# Mutating a nanobody against acyl carrier protein

The target is acyl carrier protein, with this sequence: MVFEKVKEIIVDQLGVDEEEITLETTFEDLGVDSLDLFQIVIEIEESFNIKIENAEDIKSVKDAVEFIEAQK

The starting binder is this nanobody, numbered sequentially rather than by an antibody scheme: QLQLVESGGGLVQAGGSMRLSCAASGTLDDYWMGWHRQAPGKQRELVAKISSKYTVYDDSVKGRFTISRDNTKNTVYLQMNSLKVEDTAVYYCAAITLYEEEWSYWGQGTQVTVSS

Predicted structure:
Amino acid sequence: MVFEKVKEIIVDQLGVDEEEITLETTFEDLGVDSLDLFQIVIEIEESFNIKIENAEDIKSVKDAVEFIEAQK
Amino acid sequence: QLQLVESGGGLVQAGGSMRLSCAASGTLDDYWMGWHRQAPGKQRELVAKISSKYTVYDDSVKGRFTISRDNTKNTVYLQMNSLKVEDTAVYYCAAITLYEEEWSYWGQGTQVTVSS
Repeated sequence: MVFEKVKEIIVDQLGVDEEEITLETTFEDLGVDSLDLFQIVIEIEESFNIKIENAEDIKSVKDAVEFIEAQK
Repeated sequence: QLQLVESGGGLVQAGGSMRLSCAASGTLDDYWMGWHRQAPGKQRELVAKISSKYTVYDDSVKGRFTISRDNTKNTVYLQMNSLKVEDTAVYYCAAITLYEEEWSYWGQGTQVTVSS
């Protein structure tokens, strides 16, 4: 499930509680710096075997899920 | 429960155009909306889907069909151009939340028949 995998990646990278992660959650809300975001993007790319050319457009969990689901 | 009602189907000659509409009973937020079709004796197949940011098309309709949505009317459209006999099918509007993996809400279907 795309949402659950994205949530797992964020939890693993940031150590936040699973309950903090919804579709509406933004990386800014989580206090993510640019290095953390870059690593989250890389893990998403590897987990789903995709490339994210416009990472600046991915600001929320919903953005990531929509992008990934658009590639399938 | 999101309810979906299709309209706009009918008979059309090959090479012609037709527009399908799908009225939803609620907001389209957090959904992929899609058009599926099922020809006689065949499996139902996704034709096109749309989210708030993305559209995706089956290769067989790319360049000929356009999916769009009007969030103020909670309505999804499928503009079908350059129709071919093989496009003949019952067309279903469907919805799936971004949390789910299976299309959970379906309309009753509208028949599209393309004659040669």

Every structure and outcome here reflects a computed view of the interface, not a laboratory measurement.

## Design 1: S52N/L98I

Against the starting nanobody, S52N/L98I likely loses on predicted binding. Before the change, the binder's Ser52 in CDR2 hydrogen-bonds to target Glu66, while its Leu98 in CDR3 nestles among target Leu23, Lys62, Val65 and Glu66.

The variant cannot be placed reliably on the target, so its contacts are unknown. Asparagine is longer than serine, and isoleucine branches closer to the backbone than leucine, so either could disturb a close fit. The starting nanobody remains the running best.

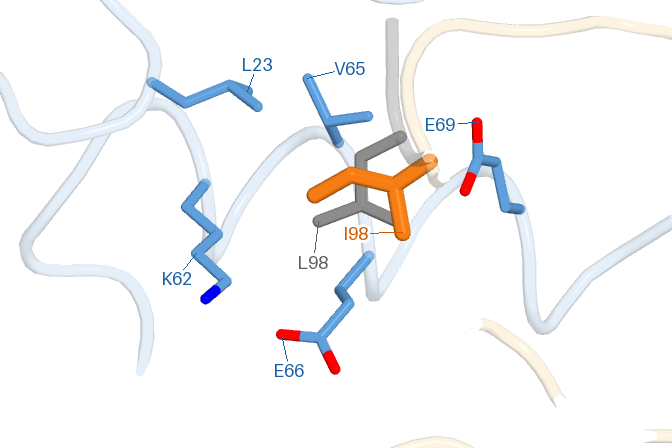
The L98I site, with the old side chain in gray, the new one in orange, and target Leu23, Lys62, Val65 and Glu66 in blue. Each close-up shows one of several predicted models, with close polar atoms joined by dashes; the text follows the consensus of the predictions, so the two can differ.

## Design 2: W32R/K53Y

When it comes to W32R/K53Y, predicted binding gets much worse. The binder's Trp32 in CDR1 originally lies against target Glu66, Glu69 and Ala70 and hydrogen-bonds to Glu69. Its Lys53 in CDR2 forms a salt bridge with target Asp63 and a hydrogen bond to the backbone of target Asp57.

No dependable pose emerges for the variant. Arginine might seem suited to the nearby glutamates, but it lacks tryptophan's broad ring surface. That loss is a possible cause, although it cannot be separated from the arrival of tyrosine. Neither mutation is kept.

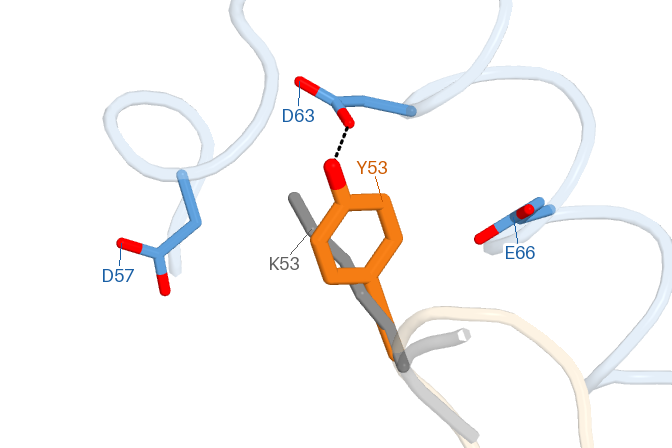
The K53Y site with target Asp57, Asp63 and Glu66.

## Design 3: D30I/V56L

With D30I/V56L, the binder's modelled hold on the target loosens sharply. In the running best, binder Asp30 in CDR1 touches target Leu23 and pairs with target Lys62, while lying near the like charge of target Glu24. Binder Val56 in CDR2 rests on target Ala70.

The variant's position is too uncertain to reveal new contacts. Isoleucine may be awkward between charged neighbors, or the larger leucine may crowd the alanine. Both mutations are dropped.

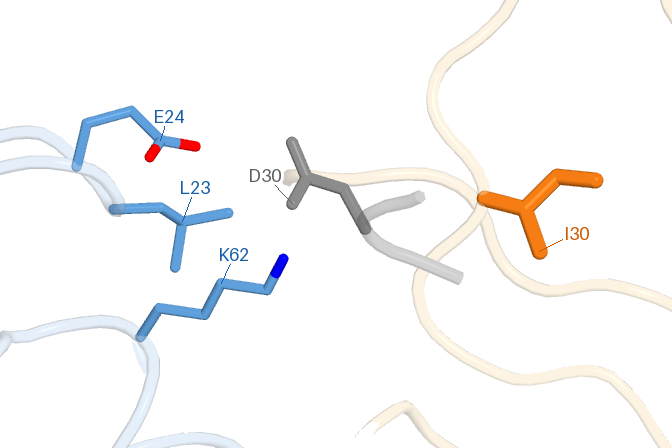
D30I, laid onto the earlier design's pose, with target Leu23, Glu24 and Lys62.

## Design 4: T97S/E101D

Predicted binding strength for the T97S/E101D variant seems higher than for the running best. The binder's Glu101 in CDR3 touches target Met1 and hydrogen-bonds to its backbone. Asp101 preserves these interactions and adds a hydrogen bond to the backbone of target Val2, although it sits near the like charge of target Glu69.

The shorter side chain plausibly positions its carboxylate better against the start of the target chain. Binder residue 97 makes no lasting target contact in either form, but an indirect contribution remains possible. Both mutations are carried forward in the new running best.

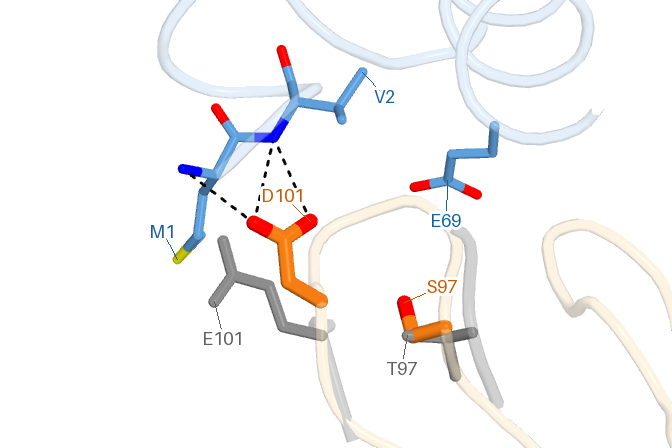
E101D and T97S with target Met1, Val2 and Glu69.

## Design 5: K53F/D101I

Against the running best, K53F/D101I likely loses heavily on predicted binding. Binder Phe53 retains a backbone hydrogen bond to target Glu66 but gives up lysine's links to target Asp57 and Asp63. Binder Ile101 still touches target Met1, yet no longer bonds to the backbone of Met1 or Val2. The hydrogen bond from binder Ser52 to target Glu66 also disappears.

Nonpolar side chains cannot replace these polar interactions, which probably explains the decline, though each site's share is unknown. Design 4 stays the running best.

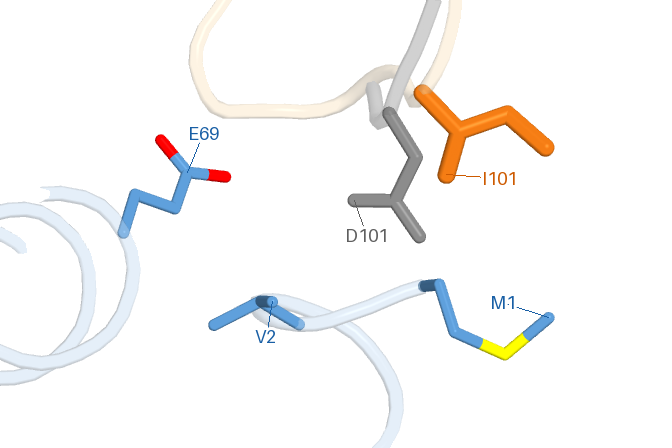
The D101I site with target Met1, Val2 and Glu69.

## Design 6: Y54T

With Y54T, computed binding to the target gets much worse. The ring of binder Tyr54 in CDR2 covers Glu66, Phe67 and Ala70 on a target helix, whereas threonine only grazes Ala70. Binder Ser51 also loses its hydrogen bond to target Glu66, and binder Lys53 loses those to target Asp57 and Glu66.

Because this mutation comes alone, the loss can be assigned to it. The ring appears both to supply contact surface and to steady the neighboring loop residues. Tyrosine is retained.

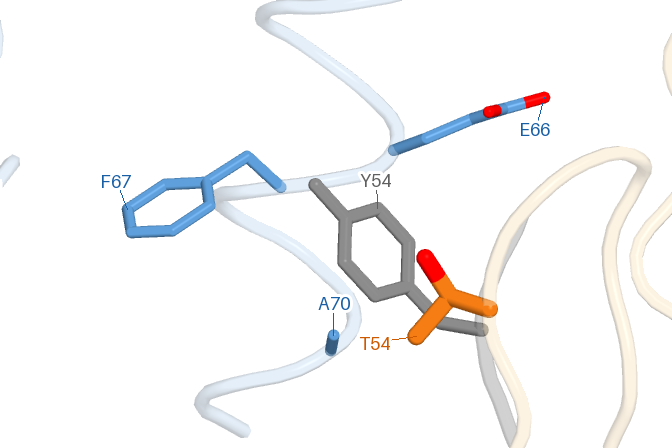
The Y54T site with target Glu66, Phe67 and Ala70.

## Design 7: S51H/Y99D

With S51H/Y99D, the binder's predicted hold loosens. Binder His51 touches and hydrogen-bonds to target Glu66, much as serine does. In CDR3, binder Tyr99 lies against target Phe3 and Leu23 and bonds to the Leu23 backbone, but Asp99 keeps only the Phe3 contact.

Elsewhere, binder Asp30 leaves target Leu23, and binder Ser52 and Lys53 lose hydrogen bonds to target Glu66 and Asp57, respectively. A small, charged residue seems a poor match for the hydrophobic patch, although histidine may also unsettle CDR2. The pair is discarded.

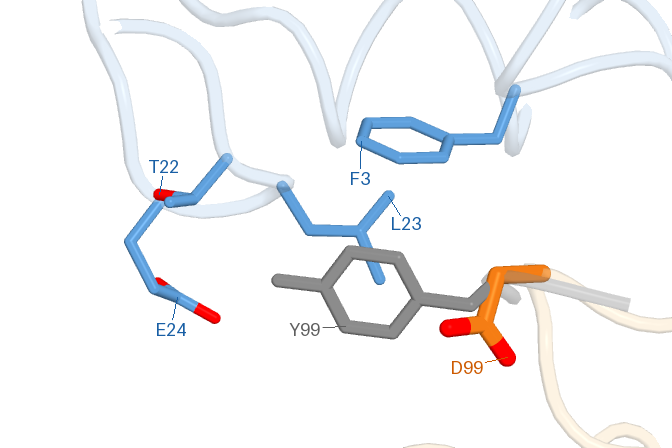
The Y99D site with target Phe3, Thr22, Leu23 and Glu24.

## Design 8: D30S/W32Y

Computed binding strength for the D30S/W32Y variant seems about level with the running best. Binder Ser30 gives up the salt bridge to target Lys62 and only brushes target Leu23, but it removes a negative charge near target Glu24. Binder Tyr32 lies against target Glu66 and Glu69, as tryptophan does, and trades packing on target Ala70 for hydrogen bonds to the backbone of Glu66 and Ala70.

The backbone of binder Asp29 also gains a hydrogen bond to target Lys62. These gains and losses may roughly cancel, and neither mutation is carried forward.

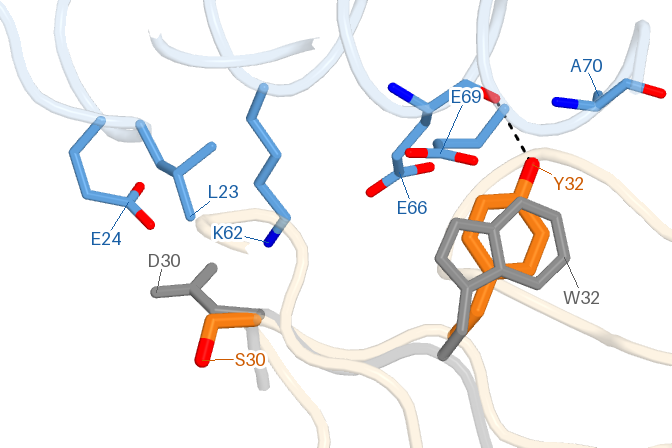
W32Y and D30S with target Leu23, Glu24, Lys62, Glu66, Glu69 and Ala70.

## Design 9: D30T/S104K

Against the running best, D30T/S104K likely wins on predicted binding. Binder Thr30 maintains contact with target Leu23 while shedding both the salt bridge to target Lys62 and the like-charge approach to target Glu24. Lys62 now hydrogen-bonds to the backbone of binder Asp29.

A small neutral residue with a methyl group may suit this mixture of hydrophobic and charged neighbors. Binder residue 104 in CDR3 has no persistent target contact before or after, but its new positive charge could help at a distance against an acidic target. The credit cannot be divided, and both mutations join the running best.

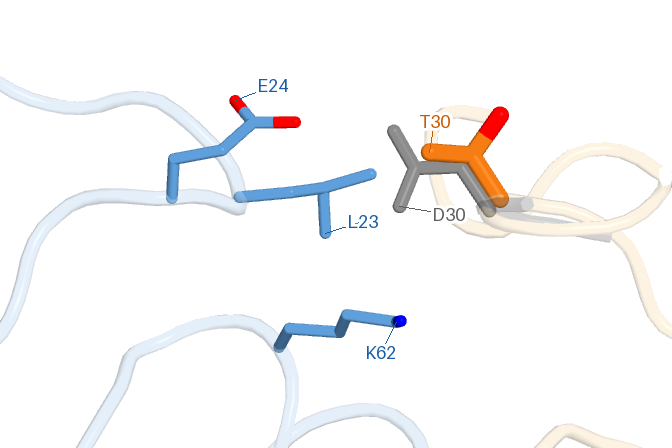
The D30T site with target Leu23, Glu24 and Lys62.

## Design 10: I96V

When it comes to I96V, predicted binding gets better. Neither isoleucine nor valine at this position in the binder's CDR3 touches the target consistently, so the contacts do not explain the gain. The smaller side chain might let the loop settle differently, but that is conjecture. Val96 is carried forward in the new running best.

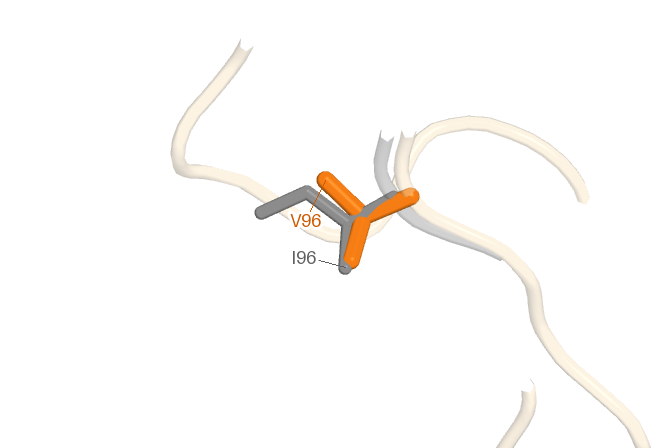
The I96V site, with no target residue close enough to be drawn.

## Design 11: Y99M

With Y99M, the binder's modelled hold on the target loosens. Binder Met99 still lies against target Phe3 and Leu23, but it has no counterpart to tyrosine's hydroxyl, and the hydrogen bond to the Leu23 backbone is lost. Hydrophobic contact alone seems insufficient to match tyrosine, whose rigid ring may also help. Tyr99 stays.

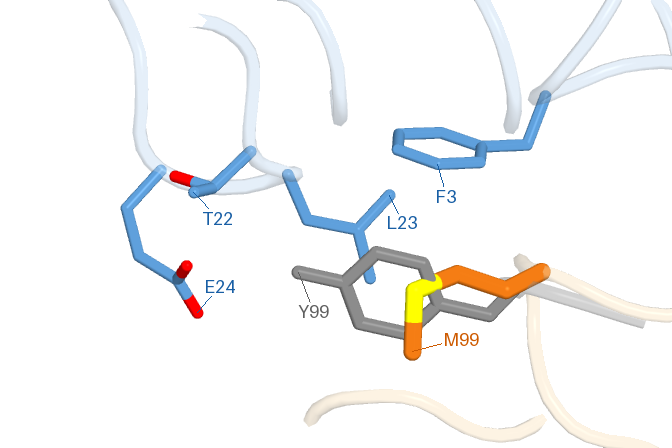
The Y99M site with target Phe3, Thr22, Leu23 and Glu24.

## Design 12: W32N/D101W

Expected binding strength for the W32N/D101W variant is far lower than for the running best. Beforehand, binder Trp32 rests on target Glu69 and Ala70 and hydrogen-bonds to Glu69, while binder Asp101 engages the backbone of target Met1 and Val2.

The variant yields no trustworthy arrangement of the complex. It removes a broad ring at one site and puts one in place of a compact carboxylate at the other, and either change could be costly. Neither is adopted.

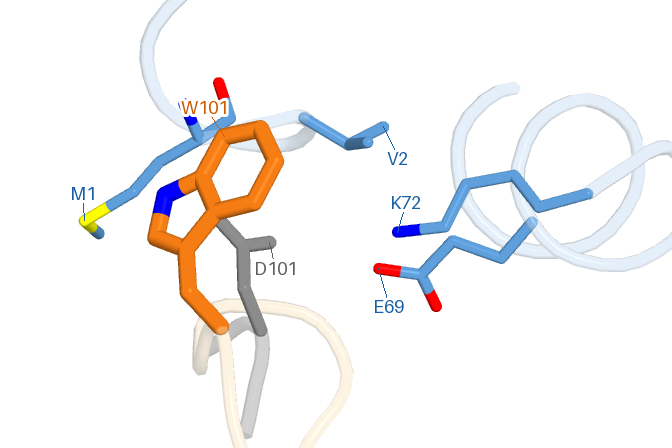
D101W, laid onto the earlier design's pose, with target Met1, Val2, Glu69 and Lys72.

## Design 13: Y54F/L98E

Against the running best, Y54F/L98E likely loses on computed binding. Binder Phe54 reproduces tyrosine's contacts with target Glu66, Phe67 and Ala70. Binder Glu98 still touches target Leu23, Lys62 and Glu66 and gains a salt bridge to Lys62. However, it loses leucine's contact with target Val65 and brings a negative charge close to Glu66.

The contacts point to L98E as the likelier cause, with the salt bridge failing to offset repulsion and lost packing, although Y54F is not tested alone. The running best is unchanged.

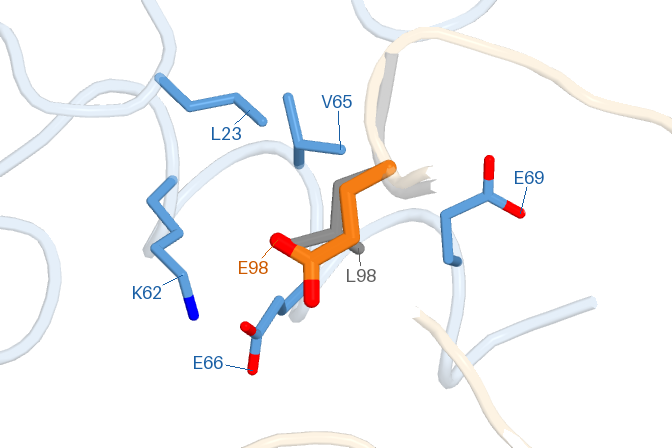
The L98E site with target Leu23, Lys62, Val65 and Glu66.

## Design 14: Y99R

In the case of Y99R, predicted binding gets worse. Binder Arg99 is long enough to reach target Phe3 and Leu23, but it does not make tyrosine's hydrogen bond to the Leu23 backbone. Aspartate and methionine lack that bond too, suggesting that this site favors a ring that packs while positioning a hydroxyl. Tyr99 is again retained.

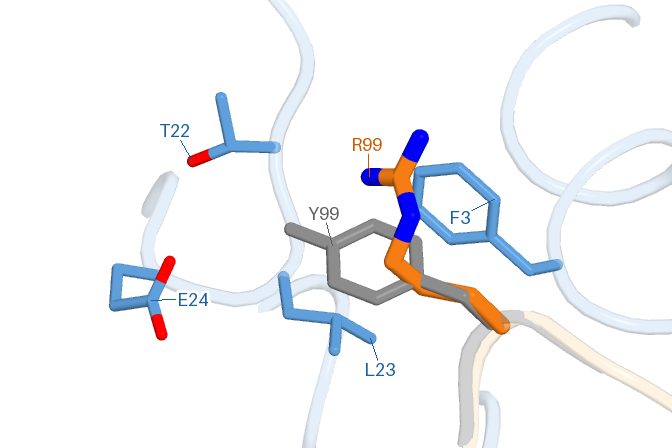
The Y99R site with target Phe3, Thr22, Leu23 and Glu24.

## Design 15: L98E/D101E

With L98E/D101E, the binder's predicted hold loosens greatly. Binder Glu98 again pairs with target Lys62, loses target Val65 and approaches the like charge of target Glu66. Binder Glu101 keeps its contact with target Met1 and its bond to the backbone of target Val2, but loses the bond to the Met1 backbone. It gains a salt bridge with target Lys72 and remains near target Glu69.

The drop exceeds that of design 13, hinting that aspartate suits position 101 better, although the designs also differ at binder position 54. New salt bridges do not rescue this variant, and it is set aside.

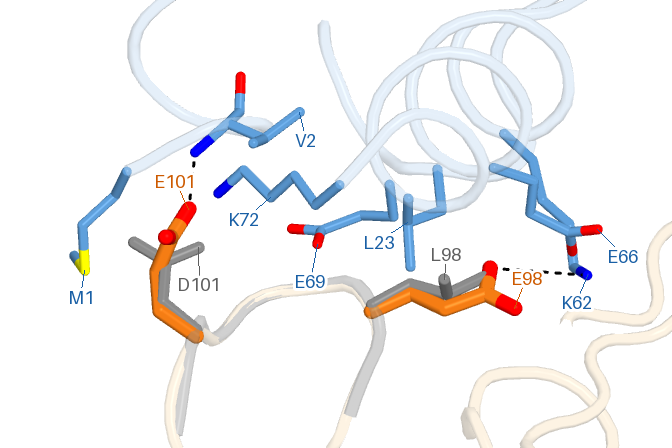
L98E and D101E with target Met1, Val2, Leu23, Lys62, Glu66, Glu69 and Lys72.

## Design 16: K53S

Modelled binding strength for the K53S variant seems roughly level with the running best. Binder Ser53 hydrogen-bonds to target Glu66, which lysine engages through its backbone, but gives up the links to target Asp57 and Asp63.

Those links therefore appear dispensable, or at least replaceable. The large losses in designs 2 and 5 may owe more to the accompanying mutations or to aromatic bulk at position 53. With no clear gain, Lys53 stays.

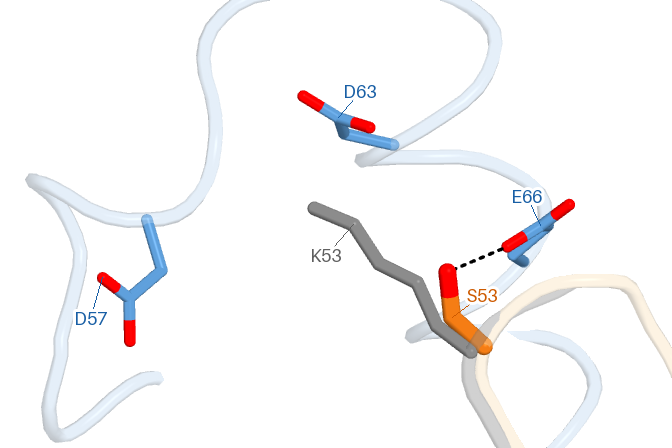
The K53S site with target Asp57, Asp63 and Glu66.

## Design 17: D29E/L98F

Against the running best, D29E/L98F likely loses on predicted binding. In CDR1, binder Glu29 exchanges aspartate's backbone hydrogen bond to target Lys62 for packing and a salt bridge with the same residue. Binder Phe98 touches target Leu23, Lys62 and Glu66 but misses Val65, while binder Lys53 gains packing against target Glu66.

The flat ring may be unable to enter the space that leucine fills, though D29E could share responsibility. Neither mutation is kept.

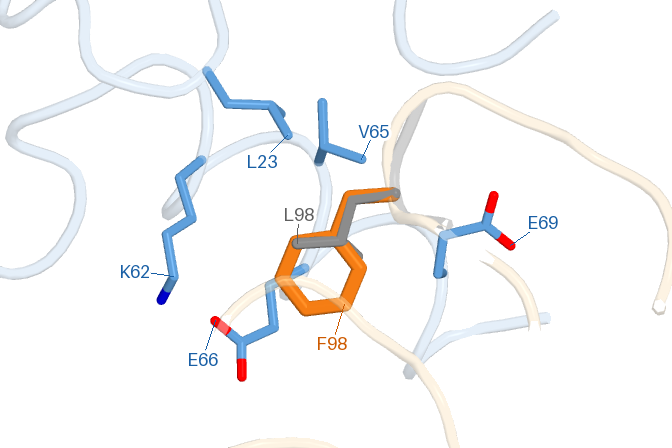
The L98F site with target Leu23, Lys62, Val65 and Glu66.

## The resulting nanobody

The best design overall is design 10, which carries D30T/I96V/T97S/E101D/S104K and is predicted to bind far better than the starting nanobody. Its interface is modelled with confidence.

Its sequence is: QLQLVESGGGLVQAGGSMRLSCAASGTLDTYWMGWHRQAPGKQRELVAKISSKYTVYDDSVKGRFTISRDNTKNTVYLQMNSLKVEDTAVYYCAAVSLYEDEWKYWGQGTQVTVSS

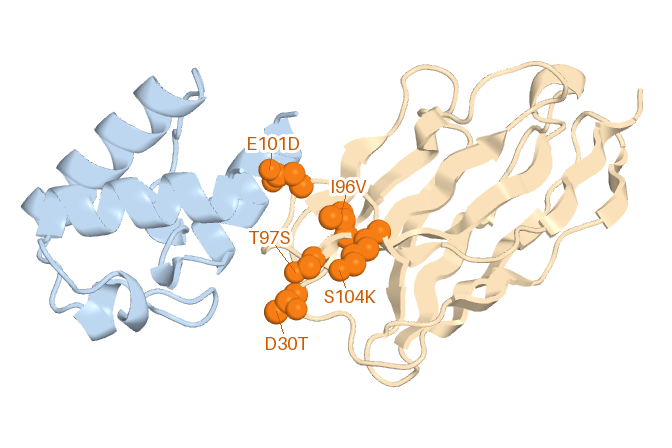
The whole final complex, with the target in pale blue, the binder in pale orange and the side chains that differ from the start as orange spheres.

## What this target wants from a binder

The predictions favor aromatic surface against the target helix that bears Glu66 through Ala70. Binder Tyr54 has the clearest support, and Trp32 covers the adjoining surface, where tyrosine seems tolerable in combination with D30S. Binder Ser51 and Ser52 supply hydrogen bonds to target Glu66, while position 53 accepts either lysine or serine.

In CDR3, the predictions favor Leu98, which reaches target Val65, and Tyr99, which covers target Phe3 and Leu23 while bonding to the Leu23 backbone. A short carboxylate at binder position 101 appears best matched to the backbone of target Met1 and Val2. Neutral Thr30 in CDR1 is favored together with Lys104, and Ser97 together with Asp101, while Val96 helps without any steady contact.

The predictions argue against shrinking binder Tyr54 to threonine or giving up the hydrogen bond of Tyr99. Less directly, through paired mutations, they discourage charged or differently shaped residues at 98, nonaromatic residues at 32 and bulky hydrophobic ones at 101. Throughout, they favor close packing and well-placed hydrogen bonds to the target backbone over salt bridges gained at their expense.